Nanobody design against an Acinetobacter acylphosphatase

The target was acylphosphatase from Acinetobacter, with the sequence: MQQGFYLTVMGKVQGVGYRRWFAKQAQAKGLTGYVKNLANGEVEAVIYGERCAVQEMLDQSLVGPSRAEVTYLHYRSYDQTDDQGFSIVR

The starting nanobody, numbered sequentially along its chain, was: QVQLQESGGGLVQAGGSLRLSCVASGRTASFDIMVWFRQAPGKERKFVAAINDAGTYYAESVKGRFTISRDNAKNTVHLQMNSLKPEDTAVYYCHSQSASTRRGYWGKGTQVTVSS

A model of the two together, with the target as the first chain:
């Protein structure tokens, strides 16, 4: 029932409210993990929780907030996280 | 280069059914994952259903009423929508990604309108 993904979000995804939007979505779905801007302009995240909620979050991440333009989302399975909630990492 | 086109939208009475199709074109296109989204006026584009090699996934609001399926020979994904409700009214979009191009692709959308 539990599932996790490590994901990297590409496109116009920094400076557009993406991390705040992402964290809000993940928290509303009861997911744990984090979201973080990368130096190369991408956003990385870990999401963990109930299988259906994790899959919905993964797919919803393709949309992002209105100012974002997601061009590609890379993801892979990630079986565990130590995170107790969902946070924005600096 | 992958291009996506939706069809099958229209006007239907509540309780009715529609079948949407999304055709991917492009000789190297493959369906690693295919996702349906919908967008009601003034609302965010929201996940509806997805299909990949691991299985099928549905938003809670459509489980038991909608069924996603694919025909790899025709590069086509279908969304069978049964027991339609007025709140299902939206433009429906399909989306897919290609790892080889590192690009995502959106269709232009097809309007679904459910009258009470």
């Amino acid at each position: 029932m539990q599932q996790g993904f490590y994901l990297t979000v590409m496109g116009k995804v920094q400076g557009v409210g993406y991390r705040r939007w992402f964290a809000k979505q993940a928290q509303a779905k009861g997911l744990t993990g984090y979201v973080k801007n990368l130096a190369n302009g991408e956003v990385e995240a870990v999401i963990y929780g109930e299988r259906c909620a994790v899959q919905e979050m993964l797919d919803q991440s393709l949309v992002g907030p209105s100012r974002a333009e997601v061009t590609y989302l890379h993801y892979r399975s990630y079986d565990q996280t130590d995170d107790q909630g969902f946070s924005i990492v600096r | 280069q992958v291009q996506l086109q939706e069809s099958g939208g229209g006007l239907v009475q509540a309780g009715g059914s529609l079948r949407l199709s999304c055709v991917a074109s492009g000789r190297t296109a493959s369906f690693d994952i295919m996702v349906w989204f919908r967008q009601a006026p003034g609302k965010e584009r929201k996940f509806v259903a997805a299909i990949n090699d691991a299985g099928t996934y549905y938003a809670e609001s459509v489980k038991g009423r909608f069924t996603i399926s694919r025909d790899n020979a025709k590069n086509t994904v279908h969304l069978q929508m049964n027991s339609l409700k007025p709140e299902d009214t939206a433009v429906y979009y399909c989306h897919s990604q290609s790892a080889s191009t590192r690009r995502g692709y959106w269709g232009k959308g097809t309007q679904v309108t459910v009258s009470s």

All structures and effects on binding described here were computed, and none should be taken as an experimental result.

The first round made the edit Y57S in the binder's CDR2, where Tyr57 lay against the target's helical residue Gln55. The variant was predicted to bind much more weakly than the starting design. Ser57 touched target Gln55 and Glu56 and hydrogen-bonded to Asp59, but the nanobody shifted. Binder Ile33 and Ala50 gained contacts, while Val35 and Phe37 left target Asp59 and Arg45 lost its backbone hydrogen bond to target Gln60. The rearrangement probably cost more than the new contacts returned.

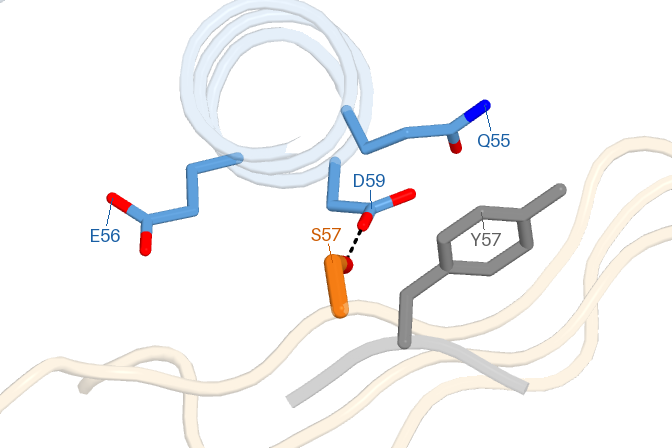
Y57S beside target Gln55, Glu56 and Asp59, with the old side chain in gray, the new one in orange and the target's residues in blue. Only one of the repeated predictions is pictured each time, with dashes for its possible hydrogen bonds; the description keeps to bonds found in a majority of the models.

The second round paired Y57R, again replacing the ring on target Gln55, with R103K in CDR3, where arginine only grazed target Thr71 and Tyr72. Together they were predicted to diminish binding sharply. Arg57 kept the Gln55 contact and formed a salt bridge with target Asp59, which binder Val35 no longer touched, and Lys103 remained peripheral. These contacts did not explain so large a loss.

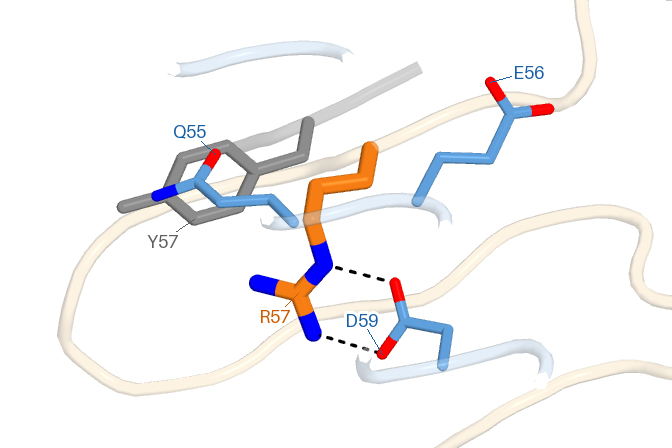
Y57R with target Gln55, Glu56 and Asp59.

Next came V35I and A99S. The binder's Val35, in CDR1, rested on target Asp59, and Ala99, in CDR3, brushed target Tyr72. The pair was predicted to destabilize the complex severely. Despite its extra carbon, Ile35 made only marginal contact with target Asp59 and Leu62, and binder His95 came away from Leu62; Ser99 stayed at the edge. The larger branched side chain may have disturbed a close fit, although it was not tested alone.

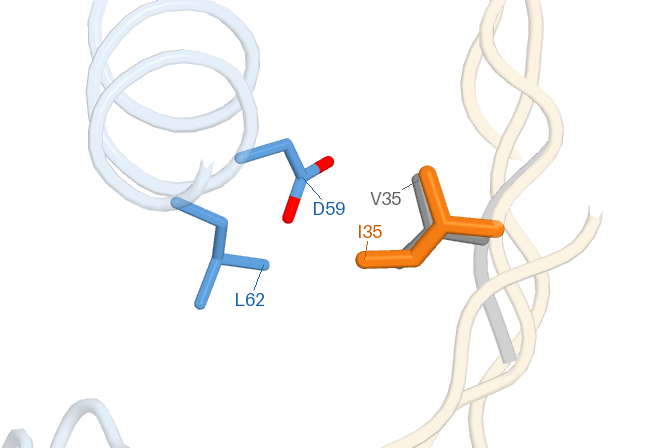
V35I with target Asp59 and Leu62.

Round four combined Y57K with R103Q, exchanging the binder's tyrosine on target Gln55 and its arginine near target Thr71 and Tyr72. Binding was predicted to be far weaker. The variant could not be placed reliably on the target, so there were no new contacts to interpret.

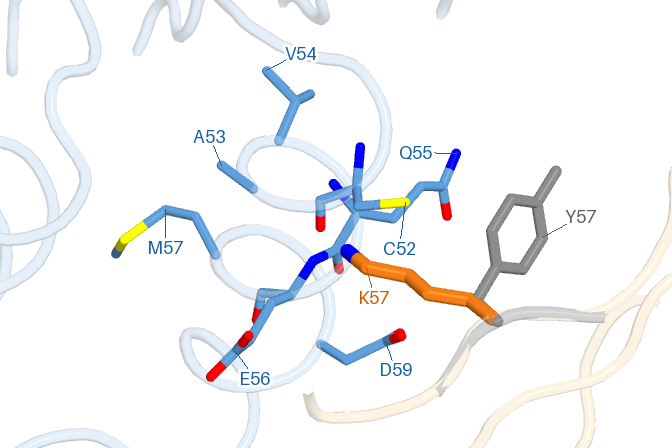
Y57K overlaid on the earlier design's pose, near target Gln55, Glu56 and Asp59.

In round five, Y57K was joined by R102Y, which replaced a CDR3 arginine lying on Met10 in a target strand. This variant, too, was predicted to bind much more weakly, and its position on the target was uncertain. Lys57 was common to both rounds and thus a suspect, but either accompanying edit could also have been harmful.

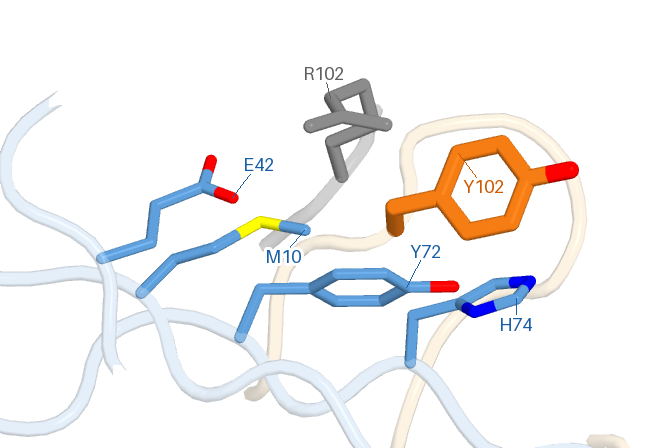
R102Y overlaid on the earlier design's pose, near target Met10, Glu42, Tyr72 and His74.

Round six introduced I33Y and Q97V. In CDR1, Ile33 lightly touched target Asp59 and Tyr75; in CDR3, Gln97 lay against target Tyr72 and Leu73 and hydrogen-bonded to the Leu73 backbone. The edits were predicted to diminish binding greatly, and no dependable arrangement of the complex emerged. A valine side chain cannot form that hydrogen bond, which offered a plausible cause without excluding a role for Tyr33.

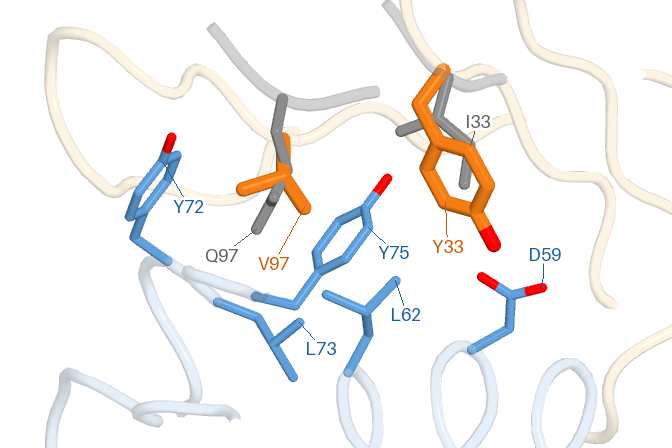
Q97V and I33Y overlaid on the earlier design's pose, with target Asp59, Leu62, Tyr72, Leu73 and Tyr75.

Round seven made two conservative edits, I33L and R102K, at the binder's isoleucine near target Asp59 and Tyr75 and its arginine on target Met10. The result was predicted to bind more tightly, and it became the current lead. Leu33 remained in light contact, now also with target Leu62, while Lys102 lay on target Tyr72 instead of Met10. Elsewhere, binder Glu44 gained a hydrogen bond to target Gln60, and binder Asn52 gained one to target Tyr75. A subtle reseating may have helped, though neither edit could be credited separately.

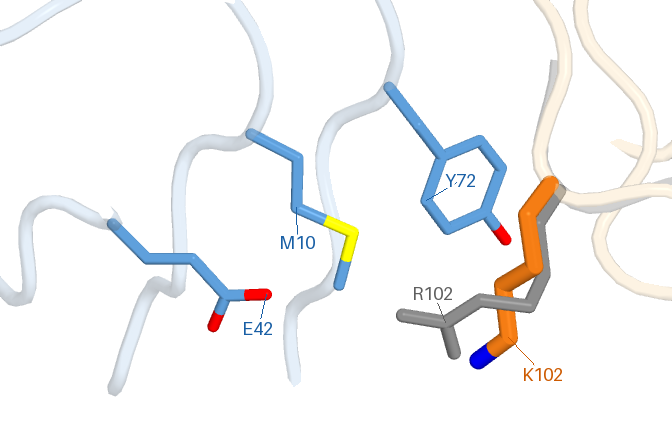
R102K with target Met10, Glu42 and Tyr72.

Round eight applied M34T and K102R to the current lead. The binder's Met34, in CDR1, had no consistent contact with the target, whereas Lys102 rested on target Tyr72. Predicted binding was essentially unchanged, and the edits were not kept. Thr34 likewise made no lasting contact, and Arg102 touched both target Met10 and Tyr72. Either long, basic side chain therefore seemed acceptable at position 102, unless the two edits had offset each other.

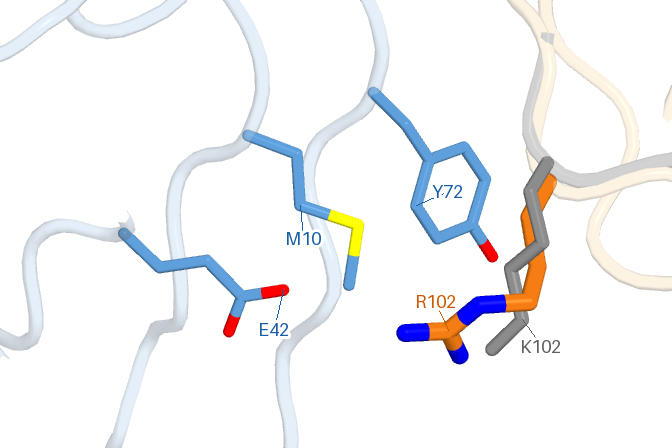
K102R with target Met10, Glu42 and Tyr72.

The single edit Q97K followed, replacing the binder's glutamine that lay on target Tyr72 and bonded to the Leu73 backbone. It was predicted to destabilize the complex markedly, leaving no trustworthy binding geometry. Lysine can donate hydrogen bonds, but it is longer, charged and unable to accept them, so the strand probably required something closer to glutamine's neutral amide.

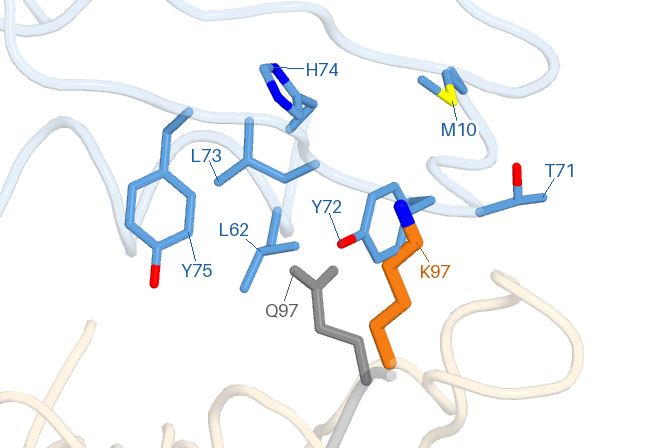
Q97K overlaid on the earlier design's pose, with target residues including Thr71, Tyr72 and Leu73.

Round ten tested D32Y and N52D. Asp32, in the binder's CDR1, skimmed target Tyr72 and Tyr75, and Asn52, in CDR2, hydrogen-bonded to Tyr75. The variant was predicted to bind more weakly than the current lead. Yet Tyr32 lay against both target tyrosines and hydrogen-bonded to Tyr72 and the Leu73 backbone, while Asp52 kept the bond to Tyr75. Binder Glu44 lost a hydrogen bond to target Gln25, but the contacts gave no clear explanation. A busier interface was not necessarily a better one.

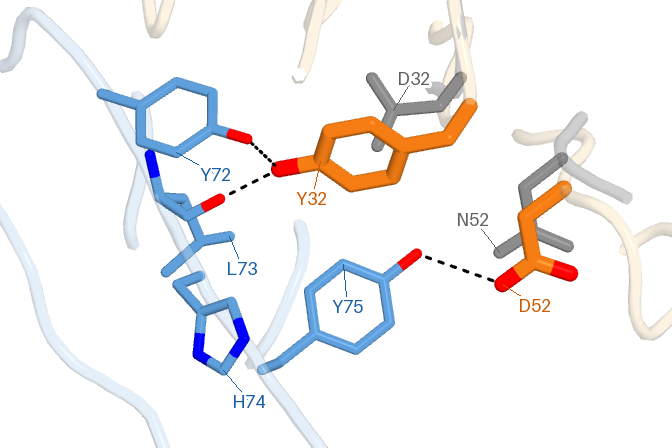
D32Y and N52D with target Tyr72, Leu73, His74 and Tyr75.

Round eleven returned to Y57R, this time alone, at the binder's tyrosine on target Gln55. The edit was predicted to boost binding and was carried forward with Leu33 and Lys102. Arg57 preserved the Gln55 contact and formed a salt bridge with target Asp59, apparently outweighing the loss of binder Val35's contact there. The same bridge had appeared in round two, so that setback may have arisen from R103K or from the different residues then at positions 33 and 102.

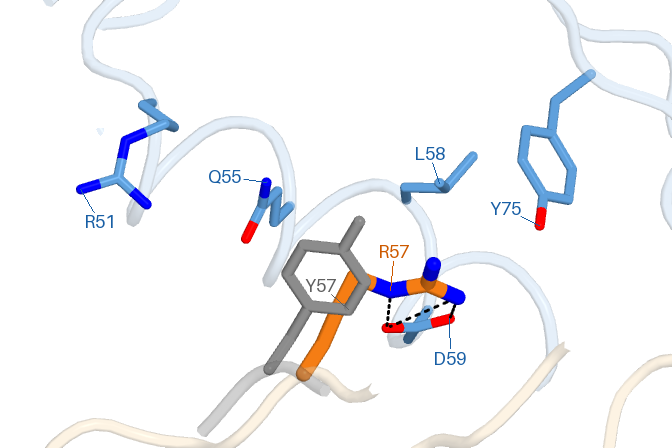
Y57R with target Arg51, Gln55, Leu58, Asp59 and Tyr75.

In round twelve, L33S replaced a binder leucine that now made only glancing contact with target Tyr75. The complex was predicted to be greatly destabilized. Ser33 had no persistent contact, and three other interactions disappeared: binder Asn52 with target Tyr75, the backbone hydrogen bond between binder Glu60 and target Glu56, and binder Trp106 with target Leu62. Nonpolar bulk at position 33 seemed to support the surrounding interface even when it touched little itself.

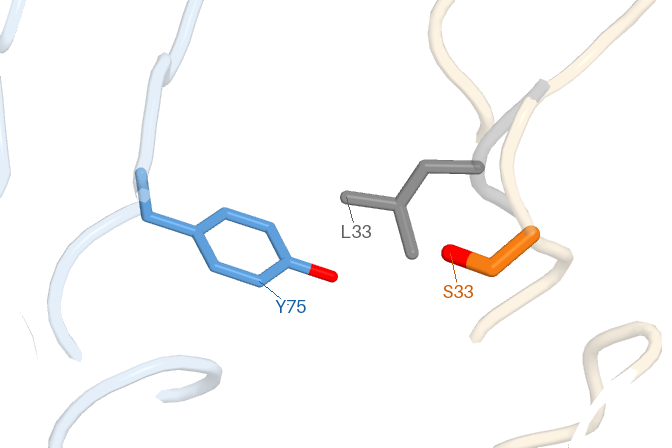
L33S beside target Tyr75.

Round thirteen examined R57F, at the binder's arginine that touched target Gln55 and paired with Asp59. Phenylalanine was predicted to diminish binding. Its ring lay against target Arg51 and Gln55, and binder Val35 regained Asp59, but the salt bridge was gone, as were the hydrogen bonds from binder Asn52 to target Tyr75 and binder Glu60 to target Glu56. Nonpolar contact was apparently a poor substitute for arginine's charge pairing.

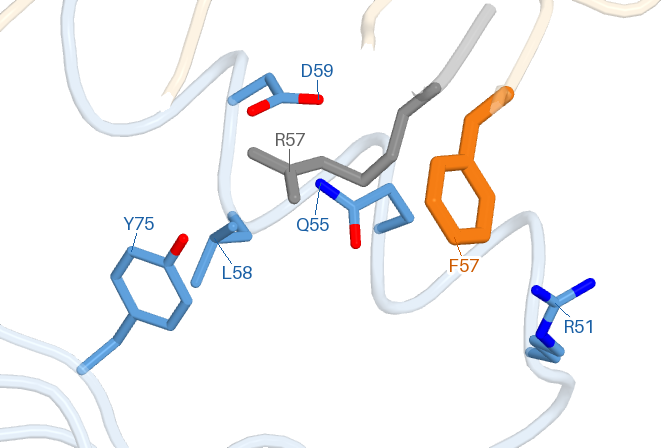
R57F with target Arg51, Gln55, Leu58, Asp59 and Tyr75.

Round fourteen brought together L33Y and N52D, at binder residues that respectively brushed and hydrogen-bonded to target Tyr75. The pair was predicted to stabilize the complex, and this design became the current lead. Tyr33 hydrogen-bonded to target Asp59 and nestled against Leu62, Leu73 and Tyr75, linking helix and strand. Asp52 retained the bond to Tyr75, while binder Phe47 and Glu60 lost their contacts with target Glu56. Tyrosine's nonpolar ring and polar tip seemed well suited to this mixed surface, although its contribution was not isolated. The result also pointed toward Q97V as the difficulty in round six.

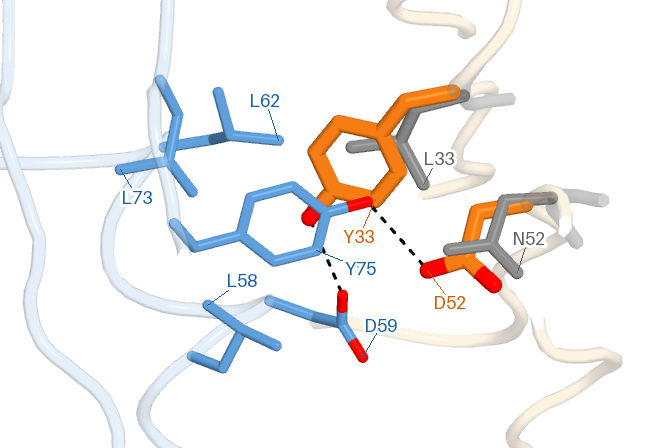
L33Y and N52D with target Leu58, Asp59, Leu62, Leu73 and Tyr75.

Round fifteen altered CDR3 with S98A and R103P. The binder's Ser98 scarcely reached target Tyr72, and Arg103 was similarly marginal at Thr71 and Tyr72. Much weaker binding was predicted, with no reliable placement of the nanobody. Proline restricts the backbone and may have distorted the neighboring Gly104, which formed a backbone hydrogen bond with target Thr71, though losing the serine hydroxyl could also have mattered.

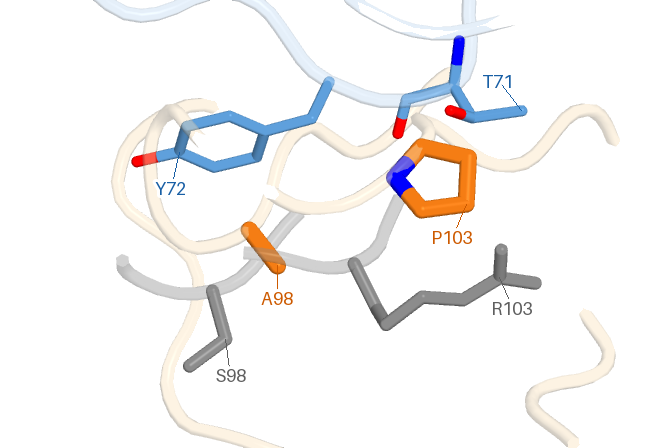
R103P and S98A overlaid on the earlier design's pose, beside target Thr71 and Tyr72.

Round sixteen enlarged two binder alanines through A50T and A99Y. Ala50, in CDR2, lightly touched target Asp59, as Ala99 did target Tyr72. The variant was predicted to bind about as tightly as the current lead, which was retained. Thr50 pressed against Asp59 and hydrogen-bonded to it, whereas Tyr99 only skirted target Tyr72 and His74. Another partner may have offered little to an aspartate already engaged by binder Tyr33 and Arg57.

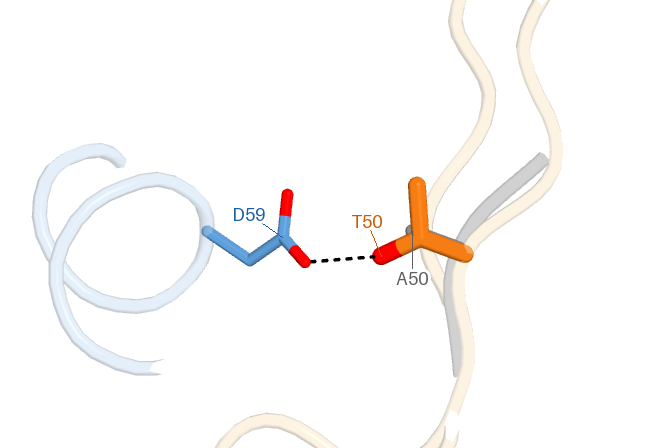
A50T beside target Asp59.

Round seventeen made the edit Q97M, at the binder's glutamine that rested on target Tyr72 and hydrogen-bonded to the Leu73 backbone. It was predicted to diminish binding severely, and the complex could not be modelled with confidence. Methionine is similar in size but lacks the amide. Taken with the valine and lysine variants, this suggested that the position depended on glutamine's particular hydrogen bonding.

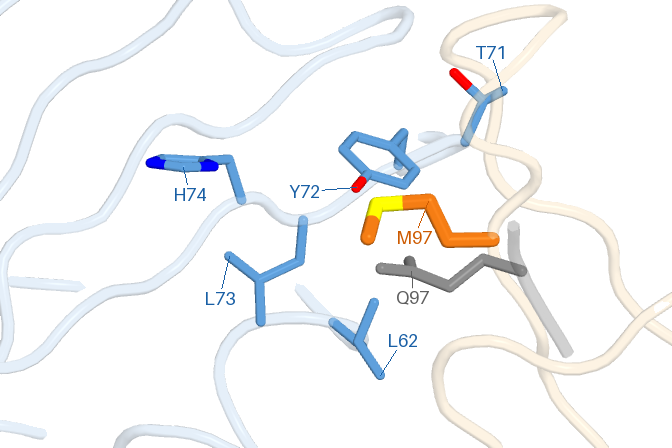
Q97M overlaid on the earlier design's pose, with target Leu62, Thr71, Tyr72, Leu73 and His74.

The best design overall came from round fourteen and differed from the start by I33Y, N52D, Y57R and R102K. It had a confidently modelled interface and was predicted to bind far more tightly than the starting nanobody.

Its sequence was: QVQLQESGGGLVQAGGSLRLSCVASGRTASFDYMVWFRQAPGKERKFVAAIDDAGTRYAESVKGRFTISRDNAKNTVHLQMNSLKPEDTAVYYCHSQSASTKRGYWGKGTQVTVSS

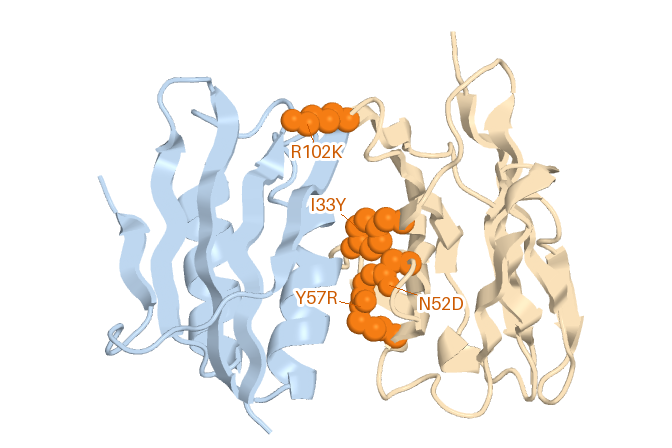
The whole final complex, with the target in pale blue, the binder in pale orange and side chains that differ from the start as orange spheres.

The predictions favored a binder that held both the target's helical face around Asp59 and Leu62 and its strand from Val70 to Tyr75. At the helix, they preferred arginine at binder position 57, pairing with Asp59, and tyrosine at 33, adding a hydrogen bond and reaching across to the strand. Binder Val35, Phe37, His95 and Trp106 covered target Leu62, while Arg45 and Phe47 made backbone hydrogen bonds with target Gln60, and Glu44 bonded to target Trp21 and Gln25. Most of these supporting residues were never varied. Along the strand, the models favored glutamine at binder position 97 for the Leu73 backbone, with Gly104 bonded to Thr71, lysine or arginine at 102 against Tyr72, and aspartate or asparagine at 52 for Tyr75.

The clearest things to avoid in the binder, according to the predictions, were replacing Gln97, shrinking position 33 to serine, and putting serine or phenylalanine at 57. Lysine at 57, isoleucine at 35, tyrosine at 32 or 102 and replacements of Arg103 appeared only in unfavorable pairs and warranted more tentative caution. Extra contacts alone were not reliably rewarded; the predictions favored those that left the hold on both helix and strand intact.